Interviewer: The target is molybdenum cofactor guanylyltransferase from Cytophagales, possibly just one domain: MTKPTLYGLVLAGGQSTRMGRDKALLSYHGLPQRDHVFQLLSRFCKKVFTSVGHSKPNELVTNPIKDAFSIKGPLNGILSAFQQHEGVAWITMPIDMPLVNDQTIQLLIAHRDIEKVATCFYDSDGKNPEPLLTLWEPKAAHLLRAFYDEGKTSPREFLISADINLLRIPDVNLLKSINTPEEFDSLQGLRKK

The starting antibody Fv is: VH: QVQLVQSGSEVKKPGASVKVSCKASGYKDIYFYTSWVRQAPGQGLEWMGWIFPFDGATKYGNNLQGRVTVTTDTSTATAYMEVRSLTSDDTAVYYCAREPIRVSTNPQQVWGQGTLVTVSS VL: DVVMTQSPLSLPVTLGQPASISCRSSQSLLLFKGGNALNWFQQRPGQSPRRLIYKASKRDSGVPDRFSGSGSGTTFTLKISRVEAEDVGIYYCMQDLGFEMTFGQGTKVEIK

Where is the site?

Designer: It spans the target helix carrying Gln103, Leu107 and His111, the loop from Tyr122 to Pro129, and the stretch from Leu159 to Leu174. Antibody residues are marked HC (heavy chain) or LC (light chain), numbered sequentially along each; unmarked residues are the target's. All structures and outcomes are model predictions, and experiments might disagree.

Interviewer: Take glutamine in place of HC Phe52, and tryptophan in place of both LC Phe32 and LC Phe99. Stronger or weaker?

Designer: Predicted far weaker, with no reliable binding pose. HC Phe52 covers Leu107 and Pro170, LC Phe32 nestles among Tyr122, Pro129, Ile160 and Leu166, and LC Phe99 lies along Arg168 to Pro170. Added polarity or bulk may spoil these fits.

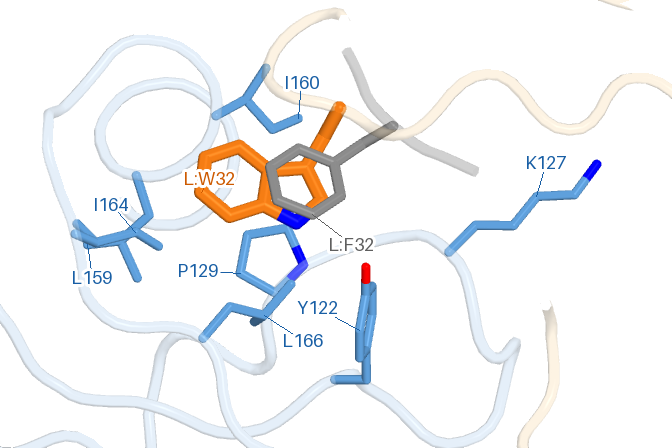
Tryptophan in place of LC Phe32 near Tyr122 and Leu166, with old side chains gray, new ones orange and target residues blue. Only one of the repeated predictions is pictured each time, with dashes for its possible hydrogen bonds; some don't hold up in repeat predictions, and the text doesn't count them.

Interviewer: Does affinity go up or down with isoleucine in place of HC Phe54, lysine in place of HC Ile101 and alanine in place of LC Leu97?

Designer: Sharply down in the model, which finds no convincing placement. HC Ile101 rests on Leu107 and His111 and pairs backbones with Arg168. Burying a charge there could be costly, though no mutation is isolated.

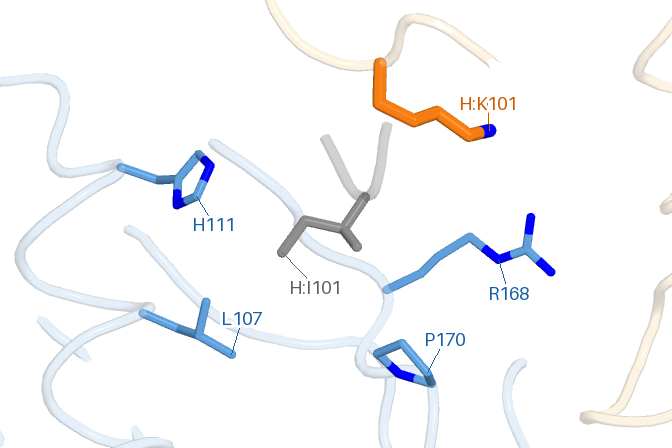
Lysine in place of HC Ile101, overlaid near Leu107 and His111.

Interviewer: Would valine in place of HC Phe54, with threonine in place of both LC Ser28 and LC Leu97, beat the parent sequence?

Designer: Probably not; they are predicted even. HC Val54 still touches Gln103 and Leu107, loses Gln106, and shifts its backbone hydrogen bond from Gln103 to Asn101. LC Thr97 gains a backbone bond to Arg168, so gains may offset losses.

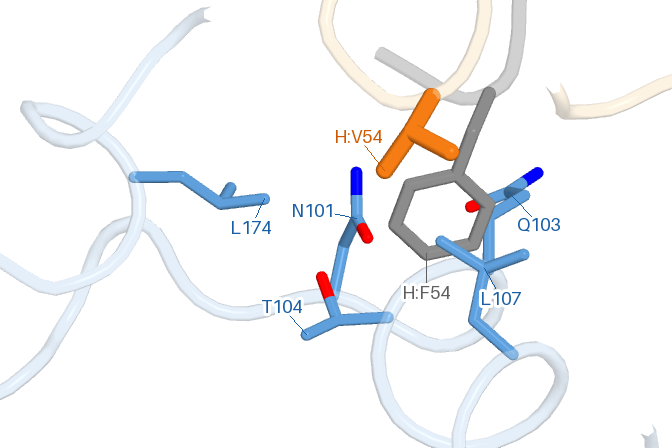
Valine in place of HC Phe54, overlaid near Gln103 and Leu107.

Interviewer: Characterise binding with tyrosine in place of both HC Arg102 and LC Leu31, plus isoleucine in place of LC Ser28.

Designer: Severely impaired, by prediction, with no settled pose. Tyrosine cannot reproduce HC Arg102's salt bridge to Asp113, and may crowd Tyr122 where LC Leu31 sits.

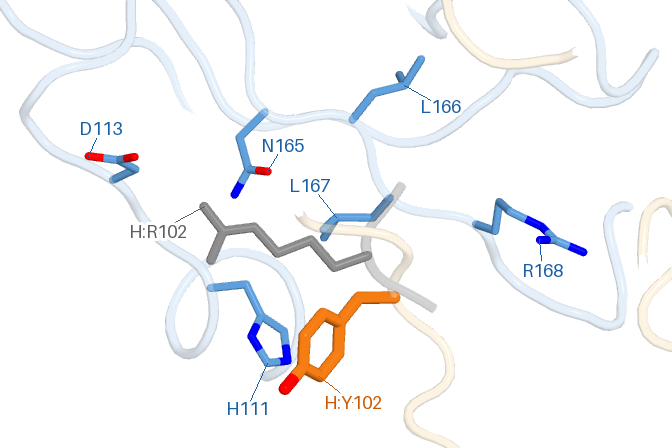
Tyrosine in place of HC Arg102 near Asp113 and Asn165.

Interviewer: Is affinity gained or lost with histidine in place of HC Tyr31, tyrosine in place of HC Asp55 and tryptophan in place of HC Ile101?

Designer: A large loss is predicted, and the docking is uncertain. All three original residues meet the helix, HC Tyr31 at Leu107, Ala110 and His111. Tryptophan may be too large beside it.

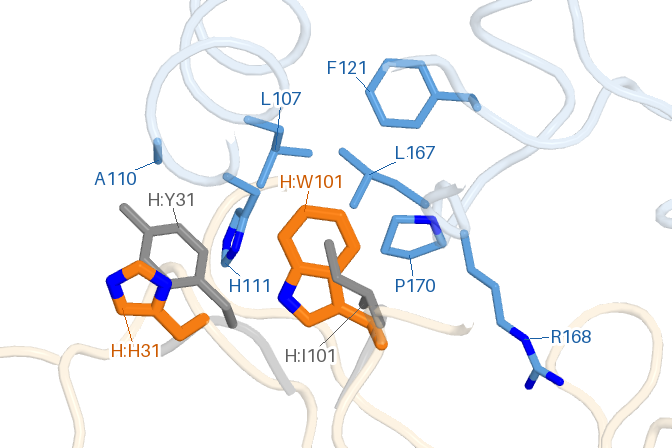
Tryptophan in place of HC Ile101 and histidine in place of HC Tyr31 near Leu107 and His111.

Interviewer: Would asparagine in place of HC Asp55 be preferred over the parent sequence?

Designer: No, neither is predicted to bind better. The contact with Gln103 fades while LC Lys33 picks up Ser161, suggesting the aspartate's charge matters little.

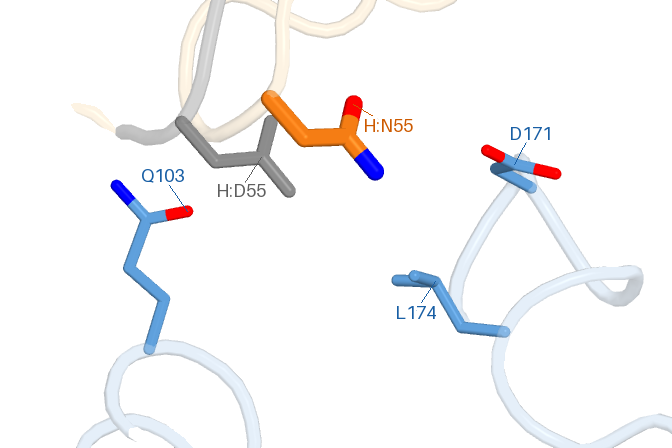
Asparagine in place of HC Asp55 near Gln103.

Interviewer: Is valine in place of HC Ile101 stronger or weaker?

Designer: Weaker, the model says. One carbon smaller, valine loses Leu107, His111 and the backbone pairing with Arg168. HC Phe52 and HC Phe54 also leave Leu107, so isoleucine seems to support the surrounding hydrophobic cluster.

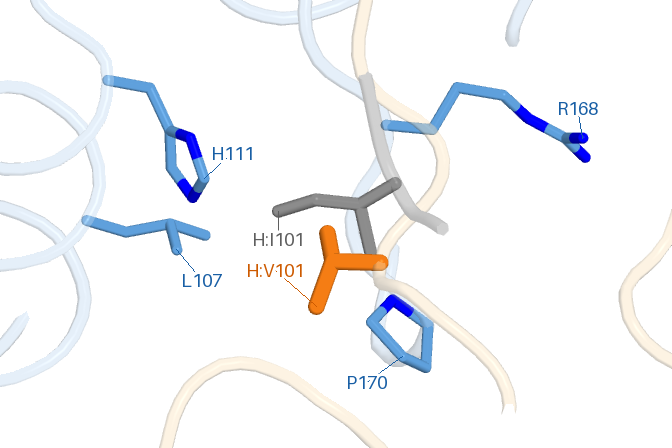
Valine in place of HC Ile101 near Leu107 and Arg168.

Interviewer: Which way does affinity move with threonine in place of HC Tyr31, glutamate in place of HC Ile101 and tyrosine in place of LC Phe99?

Designer: Steeply down, as modelled, with no dependable pose. Shrinking HC Tyr31 and putting a carboxylate against Leu107 could both undermine the helix contact.

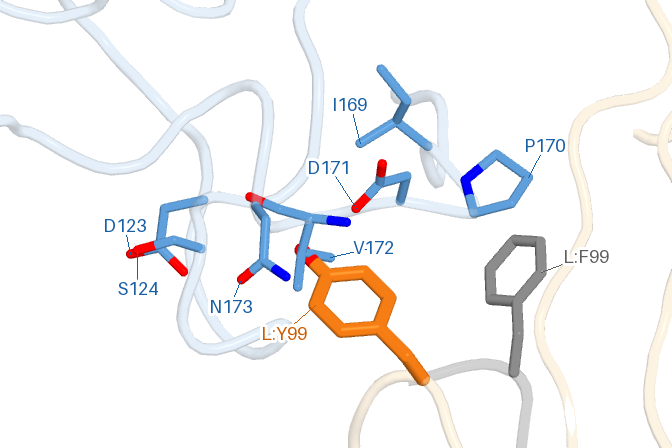
Tyrosine in place of LC Phe99, overlaid near Ile169 and Pro170.

Interviewer: Would serine in place of HC Pro100 beat the parent sequence?

Designer: Most likely, yes, on the prediction, so it is carried forward. Neither residue holds a target contact, but HC Arg102 trades Asp113, Asn165 and Leu167 for His111, and HC Val103 gains Leu167. Removing proline's constraint may let the loop settle differently.

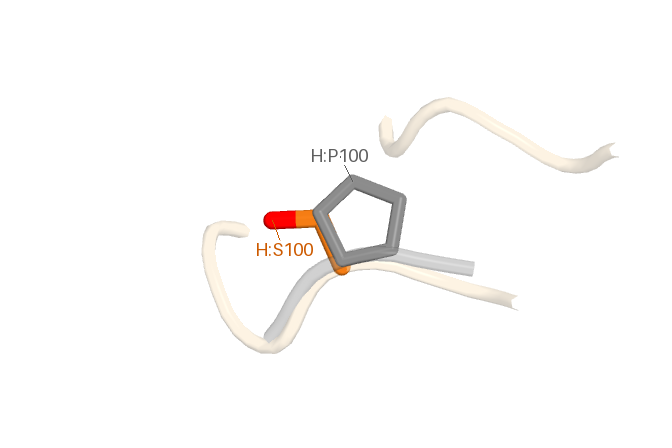
Serine in place of HC Pro100, with no target residue close enough to draw.

Interviewer: What happens to binding with threonine in place of HC Tyr31, and tryptophan in place of both HC Ile101 and LC Leu31?

Designer: The model has it badly impaired and cannot place it reliably. HC Ile101 now also touches Pro170, and LC Leu31 meets Tyr122 and Lys127; either space may be too tight for tryptophan.

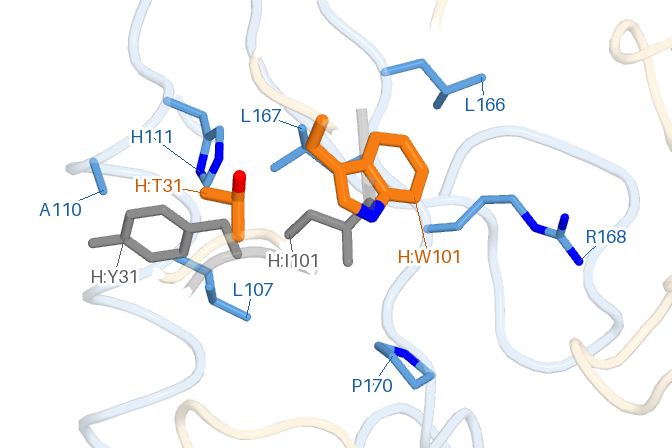
Tryptophan in place of HC Ile101 and threonine in place of HC Tyr31, overlaid near Leu107 and His111.

Interviewer: Assess threonine in place of HC Val103, arginine in place of LC Lys33 and leucine in place of LC Phe99.

Designer: A predicted gain in affinity, and all three join the parent sequence. HC Thr103 sheds some packing but keeps Tyr122 and the backbone pairing with Leu166, adding a hydrogen bond to that backbone, presumably through its hydroxyl. LC Arg33 preserves lysine's bonds to the Ile160 and Ala162 backbones, while LC Leu99 keeps Arg168 and Pro170 but loses Ile169. The credit cannot be divided.

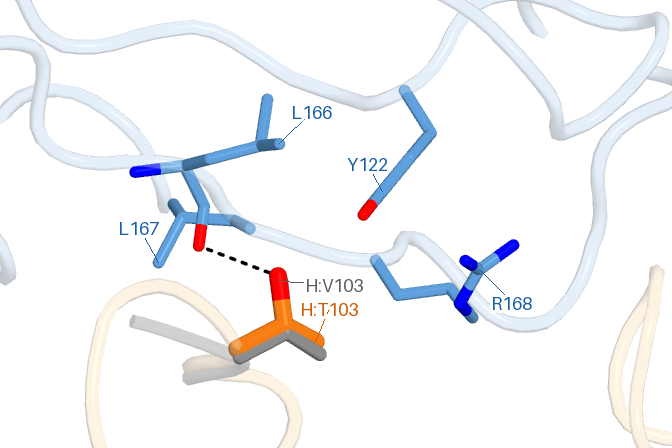
Threonine in place of HC Val103 near Tyr122 and Leu166.

Interviewer: Would you prefer a variant with glutamate in place of HC Ile101 and tryptophan in place of HC Arg102?

Designer: No, the parent sequence is predicted to bind far better, and this variant has no trustworthy pose. Glutamate again faces a largely nonpolar patch, though tryptophan, replacing arginine's contact with Leu167, may contribute.

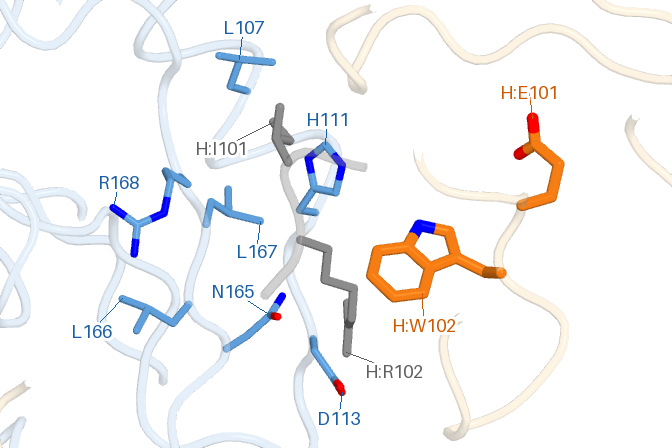
Glutamate in place of HC Ile101 and tryptophan in place of HC Arg102, overlaid near Leu107 and Leu167.

Interviewer: Stronger or weaker with aspartate in place of HC Tyr33, valine in place of LC Leu30 and isoleucine in place of LC Leu97?

Designer: Much weaker in the prediction, with its position unresolved. The LC mutations are conservative ones near Lys127, so I suspect the exchange of HC Tyr33's ring on Pro170 for a charge.

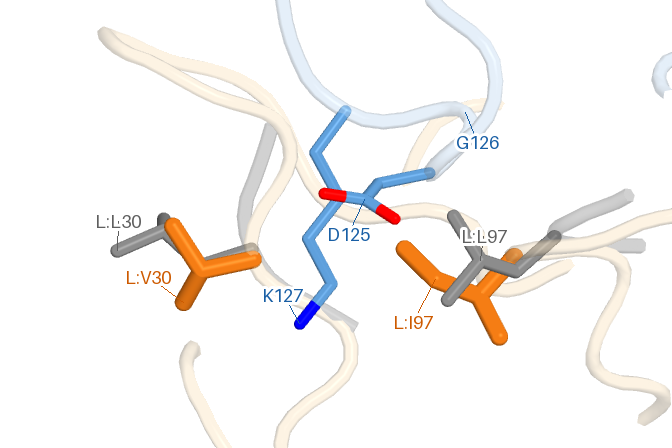
Isoleucine in place of LC Leu97 and valine in place of LC Leu30, overlaid near Lys127.

Interviewer: Up or down with valine in place of HC Tyr31, leucine in place of HC Asp55 and serine in place of HC Thr58?

Designer: Far down, as computed, although HC Leu55 reaches Leu107, Ile169 and Leu174. HC Val31 retains only His111, and HC Phe54 loses its backbone bond to Gln103. Those losses may outweigh the new packing.

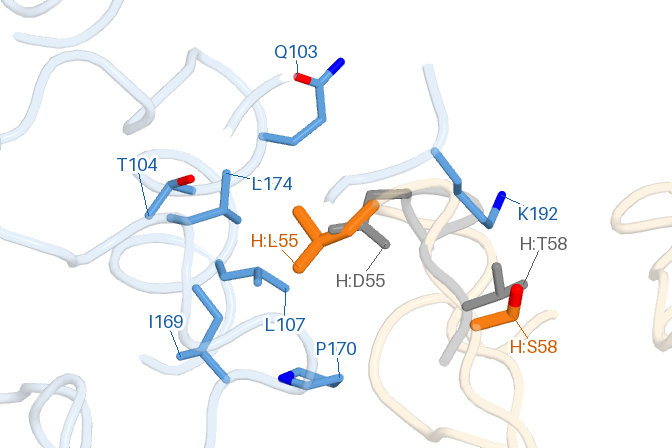
Leucine in place of HC Asp55 and serine in place of HC Thr58, with Gln103, Leu107 and Leu174.

Interviewer: Would glutamate in place of LC Met101 outperform the parent sequence?

Designer: Probably not; it is predicted to fall far short, without a credible pose. The methionine has no lasting target contact, so contacts don't explain this. A charge might disturb the antibody's own packing.

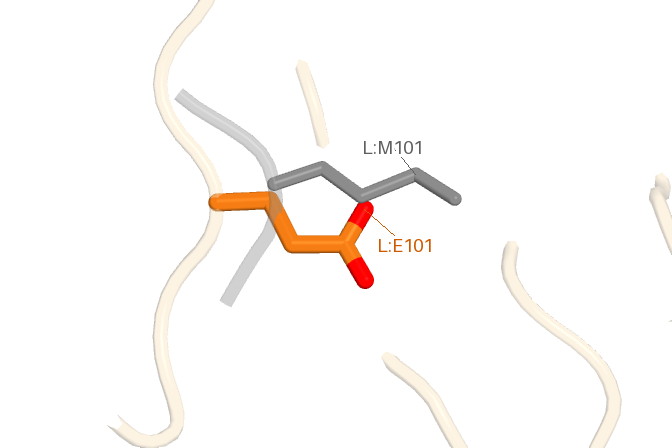
Glutamate in place of LC Met101, overlaid with no target residue close enough to draw.

Interviewer: Characterise glutamine in place of LC Gly35 with leucine in place of LC Gly98.

Designer: Improved predicted binding, and both are kept. LC Gly98 only grazes Arg168, whereas leucine reaches Asp125 and Val172; LC Gln35 just brushes Tyr122. Filling space with leucine is the likelier cause, but it isn't tested alone.

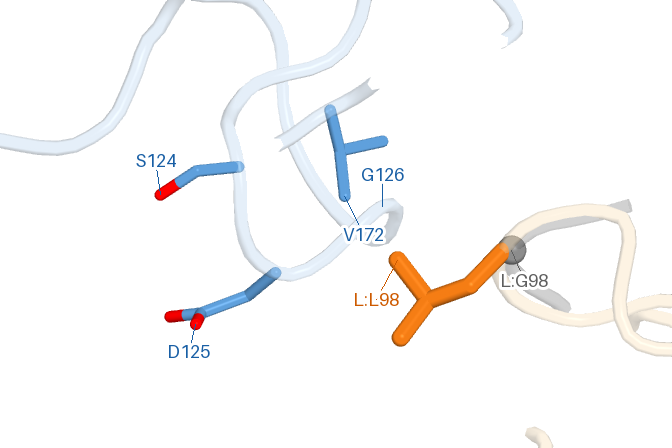
Leucine in place of LC Gly98 near Asp125 and Val172.

Interviewer: Does tryptophan in place of LC Leu30 gain or lose affinity?

Designer: Likely neither; predicted affinity holds, and the parent sequence stays. Leucine skims Lys127, and tryptophan merely skims Asn128 too, so the added bulk apparently finds little to grip.

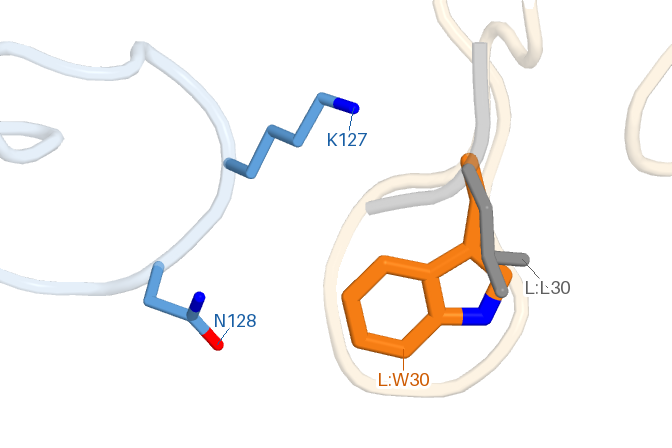
Tryptophan in place of LC Leu30 near Lys127 and Asn128.

Interviewer: Which design is best overall?

Designer: The one with HC Ser100, HC Thr103, LC Arg33, LC Gln35, LC Leu98 and LC Leu99, confidently placed and predicted to bind far better than the start: VH: QVQLVQSGSEVKKPGASVKVSCKASGYKDIYFYTSWVRQAPGQGLEWMGWIFPFDGATKYGNNLQGRVTVTTDTSTATAYMEVRSLTSDDTAVYYCARESIRTSTNPQQVWGQGTLVTVSS VL: DVVMTQSPLSLPVTLGQPASISCRSSQSLLLFRGQNALNWFQQRPGQSPRRLIYKASKRDSGVPDRFSGSGSGTTFTLKISRVEAEDVGIYYCMQDLLLEMTFGQGTKVEIK

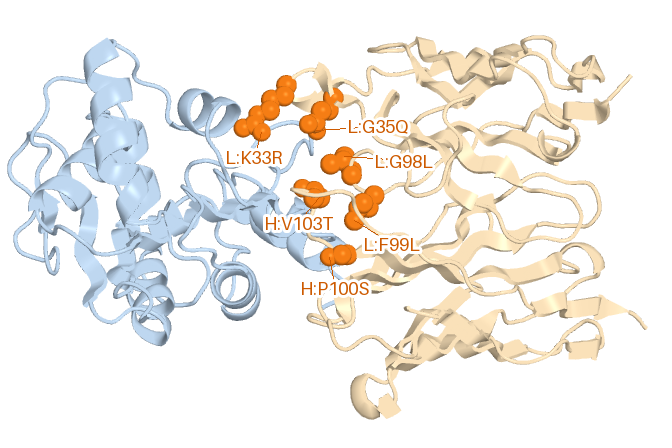
The final complex, with the target pale blue, the binder pale orange and mutated side chains as orange spheres.

Interviewer: What does this target want?

Designer: The predictions favor hydrophobic cover over Leu107, His111 and Pro170, from HC Ile101 and the aromatic HC Tyr31, HC Trp50 and HC Phe52. They favor hydrogen bonds to the target backbone from HC Ile101, HC Thr103, HC Ser104 and LC Arg33, with serine over proline at HC 100. The best design also seats LC Phe32 against Tyr122 and Leu166, and leucines at LC 98 and LC 99 against Val172 and Pro170.

Avoid valine at HC 101 and glutamate at LC 101. Charge or bulk at HC 101 and smaller residues at HC 31 also look unfavorable, though they appear only alongside other mutations.